# Substitutions in a nanobody directed at a RelE/ParE family toxin

The target is a type II toxin-antitoxin system RelE/ParE family toxin from Verrucomicrobiota.

Target sequence: MARVIWAETALRDLESIAEYIELEDPTAAKRVVRRVFEKTDQLIDFPESGSVPKLLRGTPYRRLISKPVLIYYRIEDEVAYVVHIVKEERAFDLSRIVESQK

Starting nanobody, numbered sequentially along the chain: QVQLQESGGGLVQAGGSLRLSCAASGRTSSIDSIGWFRQAPGKEREFVAAIYPVLGITKYVDSVKGRFTISRDNSKNTVYLEMNSLKPEDTAVYYCGATRDFSFRGLAAERFDYWGQGTQVTVSS

Co-folded model of the target and the binder:
């Protein structure tokens, strides 16, 4: 079974998205956050279950979908590192993934 | 290196209230989850409640829902467990635990990296 560890950048990403939703619907904001946590629990048993986007082929990075967000993570040894959360409509930016590695 | 210190335990009559505190020190910036567990004599340590970083999302074992409240201070270095409507069945040593492992489904004790020394809660009938 894998451990699931969140980078600070991923926590800030999710917090920012949730706070934006909370302005209009606090119940929806909490539901989104809970769904993301439940989705990342999937990685405990199935760390390789995320898809590999075309731009990330050949890297250790993978993606889970938890509408309205995308969850980017990487696998190292037996740890799934959640590195970036983005709204589904945003263009992917590889530089943000590289920064979260620091 | 994270050190955890529980306080606030004691003897209380059934129906009474207690507030437990868990003060975390050391390299606390890497802690993602803090939870409360309890262990009655002859029983396994069981999950009671946890608090998560984003939006203060909480999780409780069913037997304490509506009676216990977990919360965090502004510094997020102290976590509280406010226990109301206490029952004799709540008698146990209460431990706080901390982990970098971000598990939401089941907060099993084996996934926690750091433990306090425990504080005794005794509820008399």
């Amino acid at each position: 079974m894998a451990r699931v560890i969140w980078a600070e950048t991923a926590l800030r990403d999710l917090e920012s998205i949730a706070e934006y939703i909370e302005l209009e619907d606090p119940t929806a904001a909490k539901r989104v956050v809970r769904r993301v946590f439940e989705k990342t629990d999937q990685l405990i048993d199935f760390p390789e279950s995320g898809s590999v986007p075309k731009l990330l082929r050949g890297t250790p990075y993978r993606r889970l979908i938890s509408k309205p967000v995308l969850i980017y993570y990487r696998i190292e040894d037996e740890v799934a590192y959640v590195v970036h959360i983005v709204k589904e409509e945003r263009a992917f930016d590889l530089s943000r993934i590289v920064e979260s590695q620091k | 290196q994270v050190q955890l210190q529980e306080s606030g335990g004691g003897l209380v009559q059934a129906g009474g209230s207690l507030r437990l505190s868990c003060a975390a020190s050391g390299r606390t910036s890497s802690i993602d989850s803090i939870g409360w567990f309890r262990q009655a004599p002859g029983k396994e340590r069981e999950f009671v409640a946890a608090i998560y970083p984003v939006l203060g999302i909480t999780k409780y074992v069913d037997s304490v829902k509506g009676r216990f409240t977990i919360s965090r201070d502004n510094s997020k270095n102290t976590v509280y467990l406010e226990m109301n409507s206490l029952k004799p069945e709540d008698t146990a040593v209460y431990y706080c635990g901390a982990t970098r492992d971000f598990s939401f489904r089941g907060l099993a004790a084996e996934r926690f990296d750091y433990w306090g020394q425990g504080t005794q809660v005794t509820v008399s009938s």

Structures and outcomes alike are computed, and no binding has been measured.

## Y52→K

In the starting nanobody, the current lead, Y52 of CDR2 rests against target F37. Lysine here is predicted to be strongly deleterious. No reliable pose emerges, possibly because a flexible, charged chain is a poor partner for a phenyl ring.

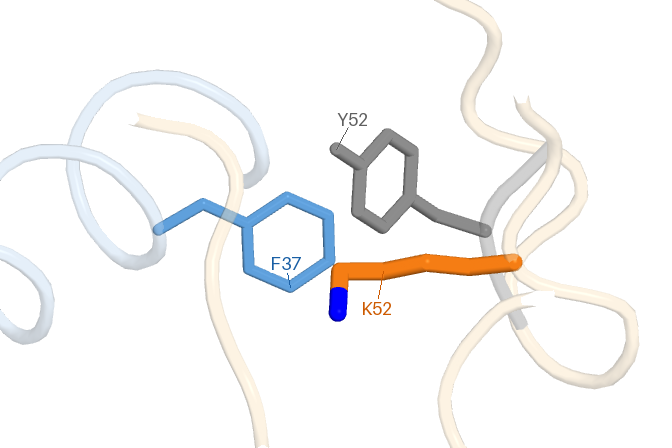
Y52→K overlaid on the earlier pose near target F37, with the old side chain gray, the new one orange and target residues blue. The close-ups each come from a single predicted structure, whose polar contacts are dashed; the text counts only contacts that most of the models share.

## Y52→T, L55→F and R105→L

Binder Y52 meets target F37, and L55 covers target A18, A29, K30 and V33. In CDR3, R105 contacts target D41 and I44 and forms a salt bridge with D45. Predicted affinity is much lower. The complex cannot be placed with confidence, leaving the three effects unresolved.

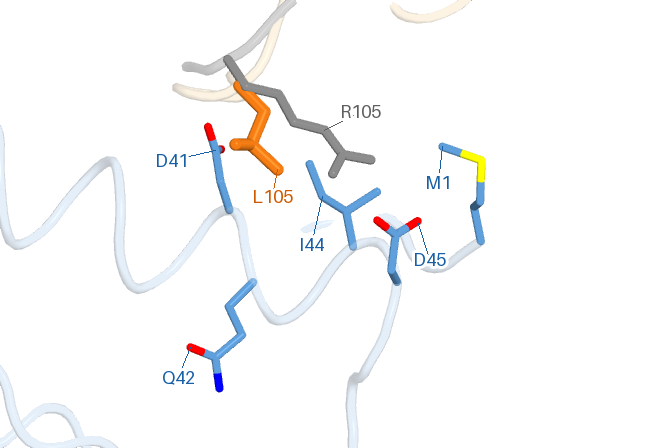
R105→L overlaid on the earlier pose, with target D41, I44 and D45.

## Y52→I

Isoleucine replaces the binder tyrosine beside target F37. The substitution is predicted to be deleterious. The nanobody adopts another pose, in which I52 has no consistent partner, suggesting that hydrophobicity alone cannot replace the aromatic ring.

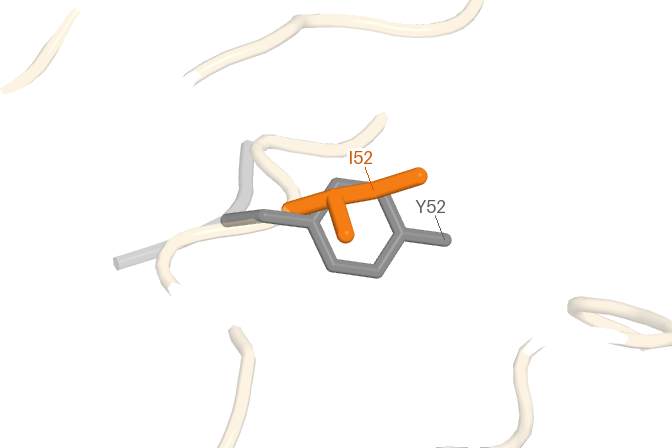
Y52→I with the old binder overlaid on the new pose and no target residue close enough to draw.

## I31→T and L55→G

Binder I31, in CDR1, has no persistent contact, while L55 lies against target A18, A29, K30 and V33. The pair is predicted to be beneficial and becomes the current lead. T31 grazes target E8 and L11, G55 only brushes K30 and V33, and binder R111 gains a hydrogen bond to target R3. The leucine's packing appears dispensable, although neither substitution can be credited alone.

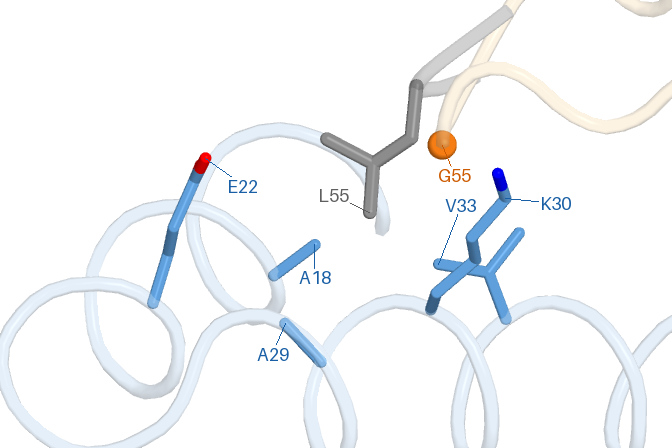
L55→G, with target A18, A29, K30 and V33.

## R100→F and D113→N

Binder R100 shares a backbone hydrogen bond with target W6, and D113 forms a salt bridge with target R3. Predicted affinity falls sharply. F100 packs against target I5 instead, N113 has no lasting contact, and binder R111 loses its bonds to target A2 and R3. The added nonpolar contact probably cannot repay these polar losses.

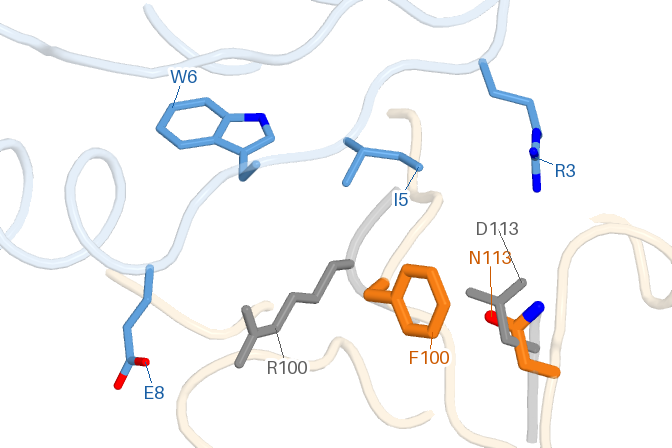
R100→F and D113→N, with target R3, I5 and W6.

## S103→G and R111→Y

Binder S103 touches target I44, and R111 hydrogen-bonds to target A2 and R3. This design is predicted to be strongly deleterious. Both new residues make only glancing contact, and binder R100 and D101 lose their bonds to target W6 and V4. Either substitution may loosen CDR3 from the target's N-terminal strand.

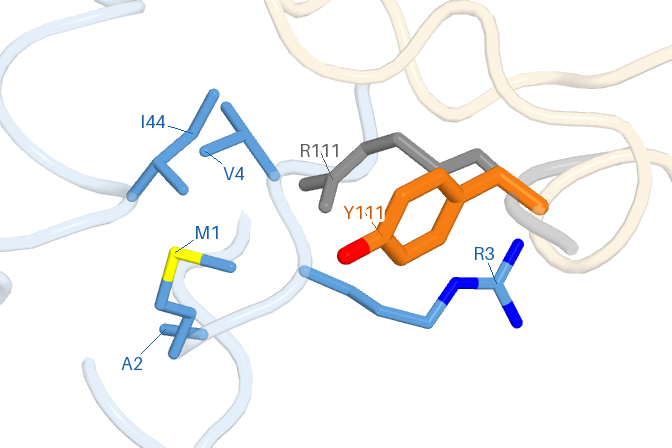
R111→Y, with target M1, A2, R3 and V4.

## F104→L

Binder F104 lies on the target helix at R34, F37 and E38, with its backbone bonded to D41. Predicted affinity is higher with leucine, and this design becomes the current lead. L104 retains target F37 and the D41 bond. Binder V54 gains target L11 and F37, whereas D101 loses its bond to target V4. A slight reseating may help, but the contacts offer no clear explanation.

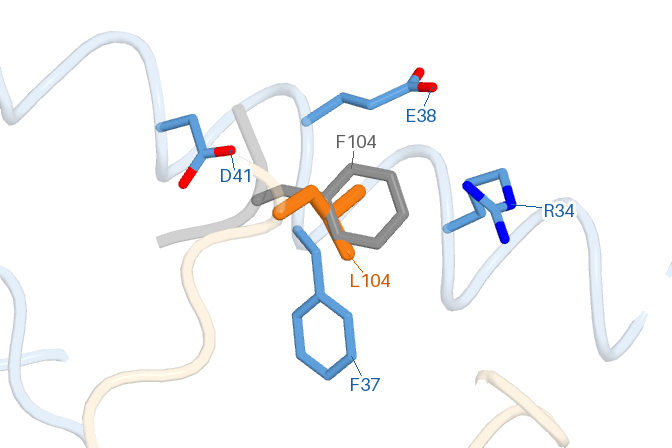
F104→L, with target R34, F37, E38 and D41.

## T31→W, L104→W and R105→N

Binder T31 touches target E8, L104 contacts target F37 and D41, and R105 reaches target D41, I44 and D45. The combination is predicted to be beneficial and is carried forward as the current lead.

W31 hydrogen-bonds to target E8 and spreads over L11, R12 and E15. W104 covers target R34, F37 and E38 and adds a backbone bond to F37. N105 gives up the D45 salt bridge but bonds to target D41 through both backbone and side chain. The broad indole rings plausibly bury more helix surface, although the individual contributions are not separated.

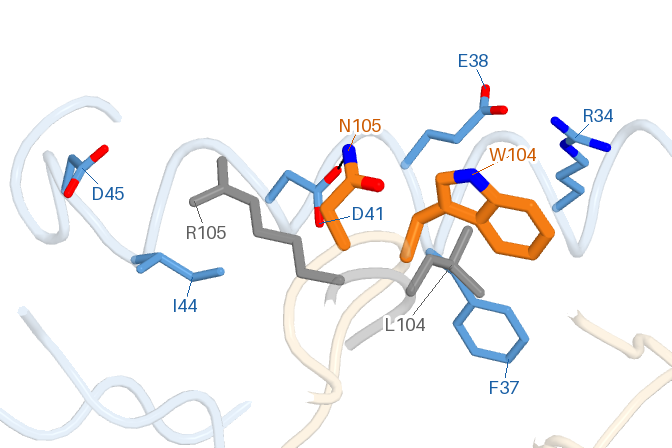
L104→W and R105→N, with target R34, F37, E38, D41 and D45.

## R100→Y and W104→F

Binder R100 now bonds to the backbone of target W6 through both its backbone and side chain, while W104 spans target R34, F37, E38 and D41. The substitutions yield a much lower predicted affinity. Y100 merely skims the target strand, and F104 keeps the packing but loses the backbone bond to F37. Lost hydrogen bonding at either site could be responsible.

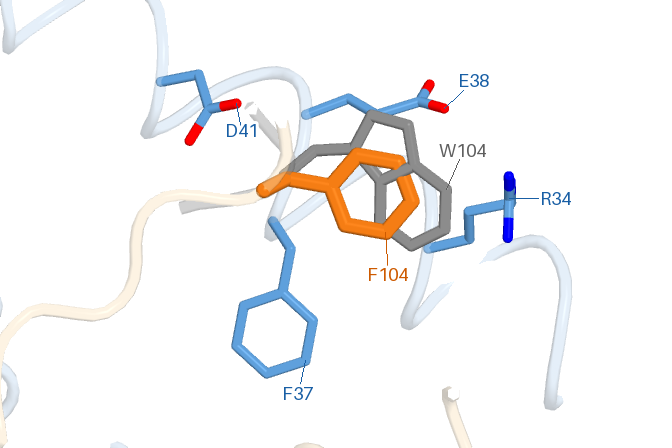
W104→F, with target R34, F37, E38 and D41.

## W31→T and G106→M

Binder W31 covers target E8, L11, R12 and E15, and G106 sits at the fringe of target D41 and I44. The effect is predicted to be strongly deleterious. T31 retains only E8, while M106 reaches target M1 and I44. Binder S103 stops packing against target T40 and D41, so methionine may disturb CDR3 in addition to any cost of removing the indole.

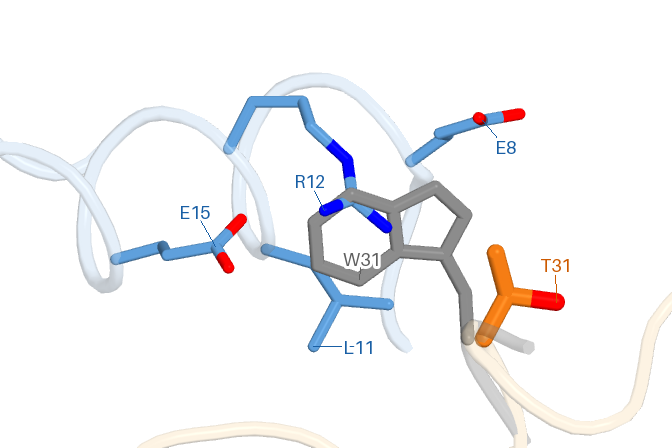
W31→T, with target E8, L11, R12 and E15.

## R100→V, F102→R and S103→G

Binder R100 and F102 bond to the target strand at V4 and W6, F102 also packs against W6 and F37, and S103 contacts target T40 and D41. Predicted affinity drops steeply. No dependable pose is found. Placing a charge between two aromatic target residues is one possible cause.

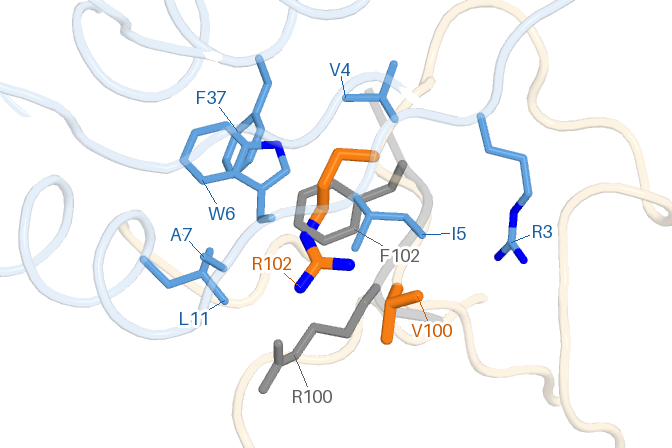
F102→R and R100→V, with target V4, W6 and F37.

## V54→I and W104→L

Binder V54 nestles among target L11, L14, E15 and V33, and W104 lies along target R34 to D41. Together the substitutions are predicted to be strongly deleterious. I54 keeps the same partners, L104 loses target R34 and the backbone bond to F37, and binder P53 leaves target L11. Leucine was favorable in an earlier background, so the penalty may reflect crowding by isoleucine, tryptophan's advantage in this background, or both.

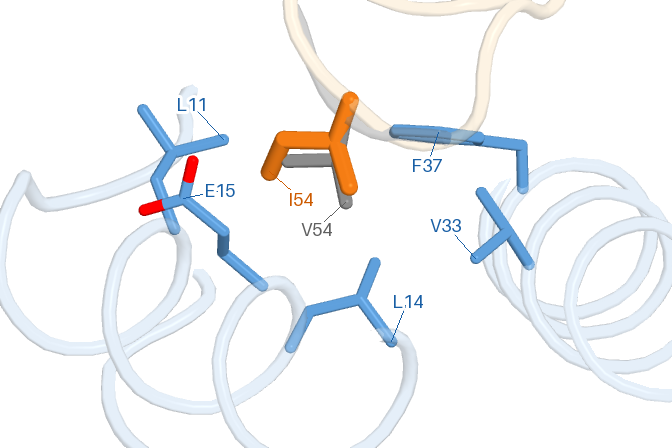
V54→I, with target L11, L14, E15 and V33.

## P53→R

Binder P53 rests on target L11. With arginine, predicted affinity is far lower. The pose becomes uncertain, perhaps because a long cation suits this nonpolar contact poorly or because proline maintains the shape of CDR2.

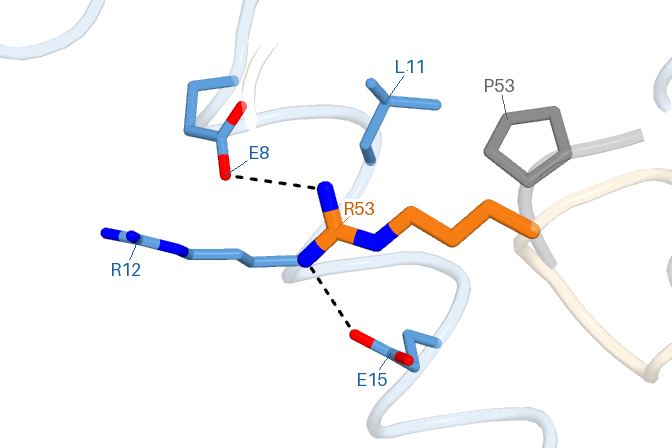
P53→R, with target E8, L11, R12 and E15.

## I57→K, S103→N and D113→N

Binder I57 packs against target K30, V33 and F37, S103 bonds to target D41, and D113 pairs with target R3. The design is predicted to be strongly deleterious. It lacks a credible pose. Lysine near target K30 and the removal of the charge facing R3 could both be electrostatically unfavorable.

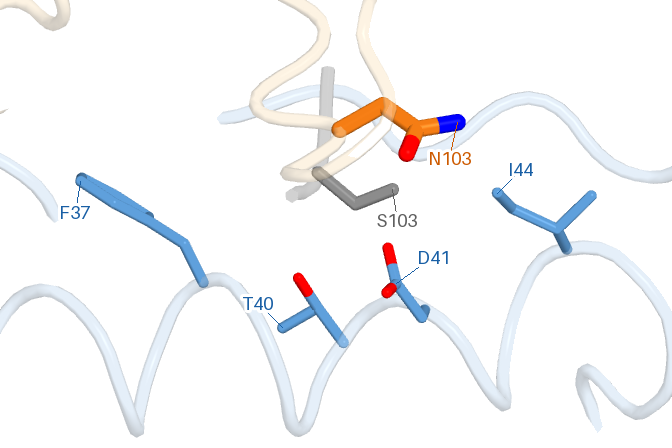
S103→N overlaid on the earlier pose, with target T40 and D41.

## R100→Y, F102→V and R111→F

Binder R100, F102 and R111 hydrogen-bond to target W6, V4 and A2, with F102 also touching target F37 and R111 touching I44. A large loss of affinity is predicted. No pose is well supported, plausibly because several anchors along the target's N-terminus change at once.

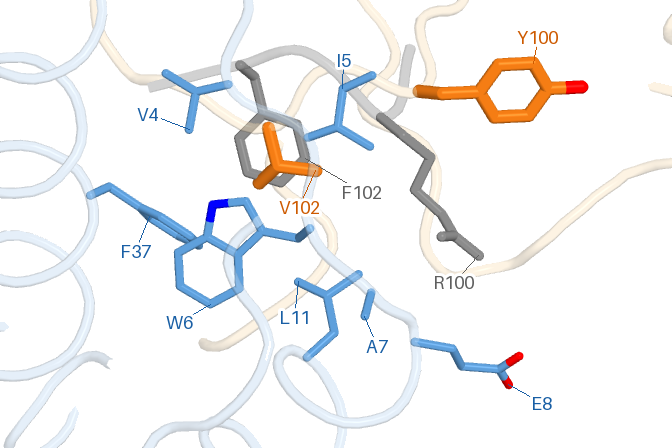
F102→V and R100→Y, with target V4, W6 and F37.

## W104→L, G106→Y and R111→F

Binder W104 covers the helix around target F37, G106 lies lightly against target D41 and I44, and R111 contacts target A2 and I44. Predicted affinity is again much lower. Neither L104 nor Y106 holds a contact, and F111 meets target R3 instead. This part of CDR3 appears to lift off the helix, for which any of the three could be responsible.

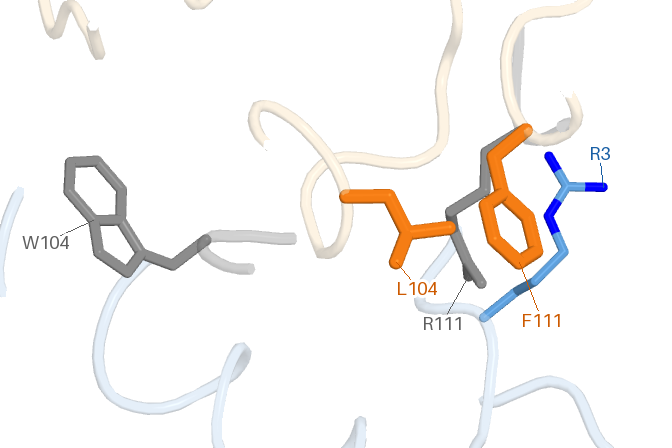
W104→L and R111→F, with target R3 and the old binder overlaid on the new pose.

## N105→L

Binder N105 packs against target D41 and bonds to it through backbone and side chain. Leucine is predicted to be neutral, and the current lead is retained. L105 preserves the packing and the backbone bond, suggesting that the amide's hydrogen bond adds little.

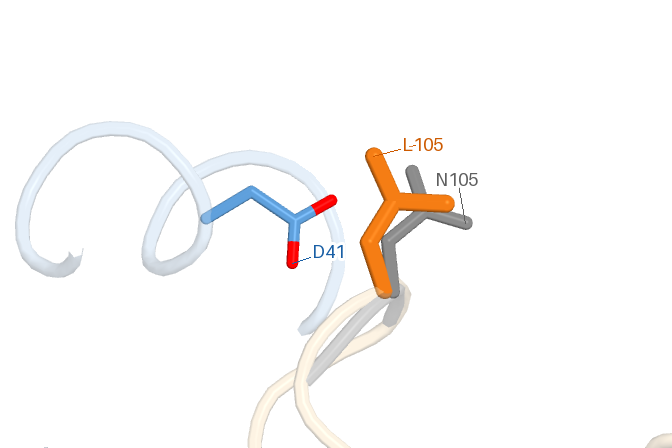
N105→L, with target D41.

## W31→I, V54→L and F102→Q

Binder W31 and V54 share target L11 and E15, while F102 bridges target W6 and F37. The set is predicted to be strongly deleterious. No convincing pose remains, possibly because two aromatic contacts are removed as position 54 grows.

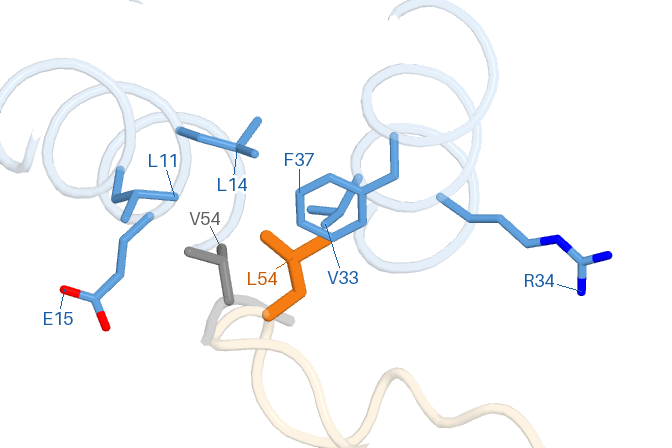
V54→L overlaid on the earlier pose, with target L11, L14, E15 and V33.

## The final design and the target's preferences

The best design carries I31→W, L55→G, F104→W and R105→N. Its interface is modelled with confidence, and its predicted affinity is far higher than that of the starting nanobody.

Final sequence: QVQLQESGGGLVQAGGSLRLSCAASGRTSSWDSIGWFRQAPGKEREFVAAIYPVGGITKYVDSVKGRFTISRDNSKNTVYLEMNSLKPEDTAVYYCGATRDFSWNGLAAERFDYWGQGTQVTVSS

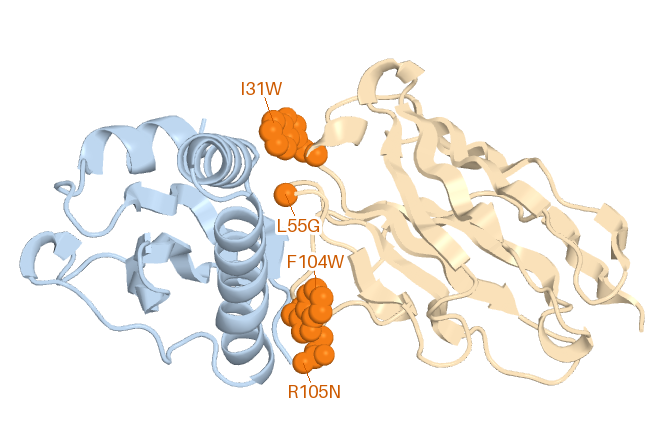
The final complex, with the target pale blue, the binder pale orange and side chains differing from the start as orange spheres.

On the target helices, the predictions favor nonpolar and aromatic cover. Binder W31 lies over target E8 to E15, P53 and a compact V54 meet target L11, and Y52, I57, F102 and W104 surround target F37. Position 55 can dispense with a side chain, while position 105 accepts asparagine or leucine, each keeping a backbone bond to target D41.

Along the target's N-terminus, the predictions favor hydrogen bonds and complementary charge. Binder R100, D101, F102 and R111 bond to the backbone of target A2, V4 and W6, and D101 and D113 pair with target R3.

Single substitutions argue against lysine or isoleucine at binder position 52 and arginine at 53. Evidence from combinations alone also cautions against replacing R100, F102, S103, R111 or D113, removing either new tryptophan, or enlarging V54 or G106.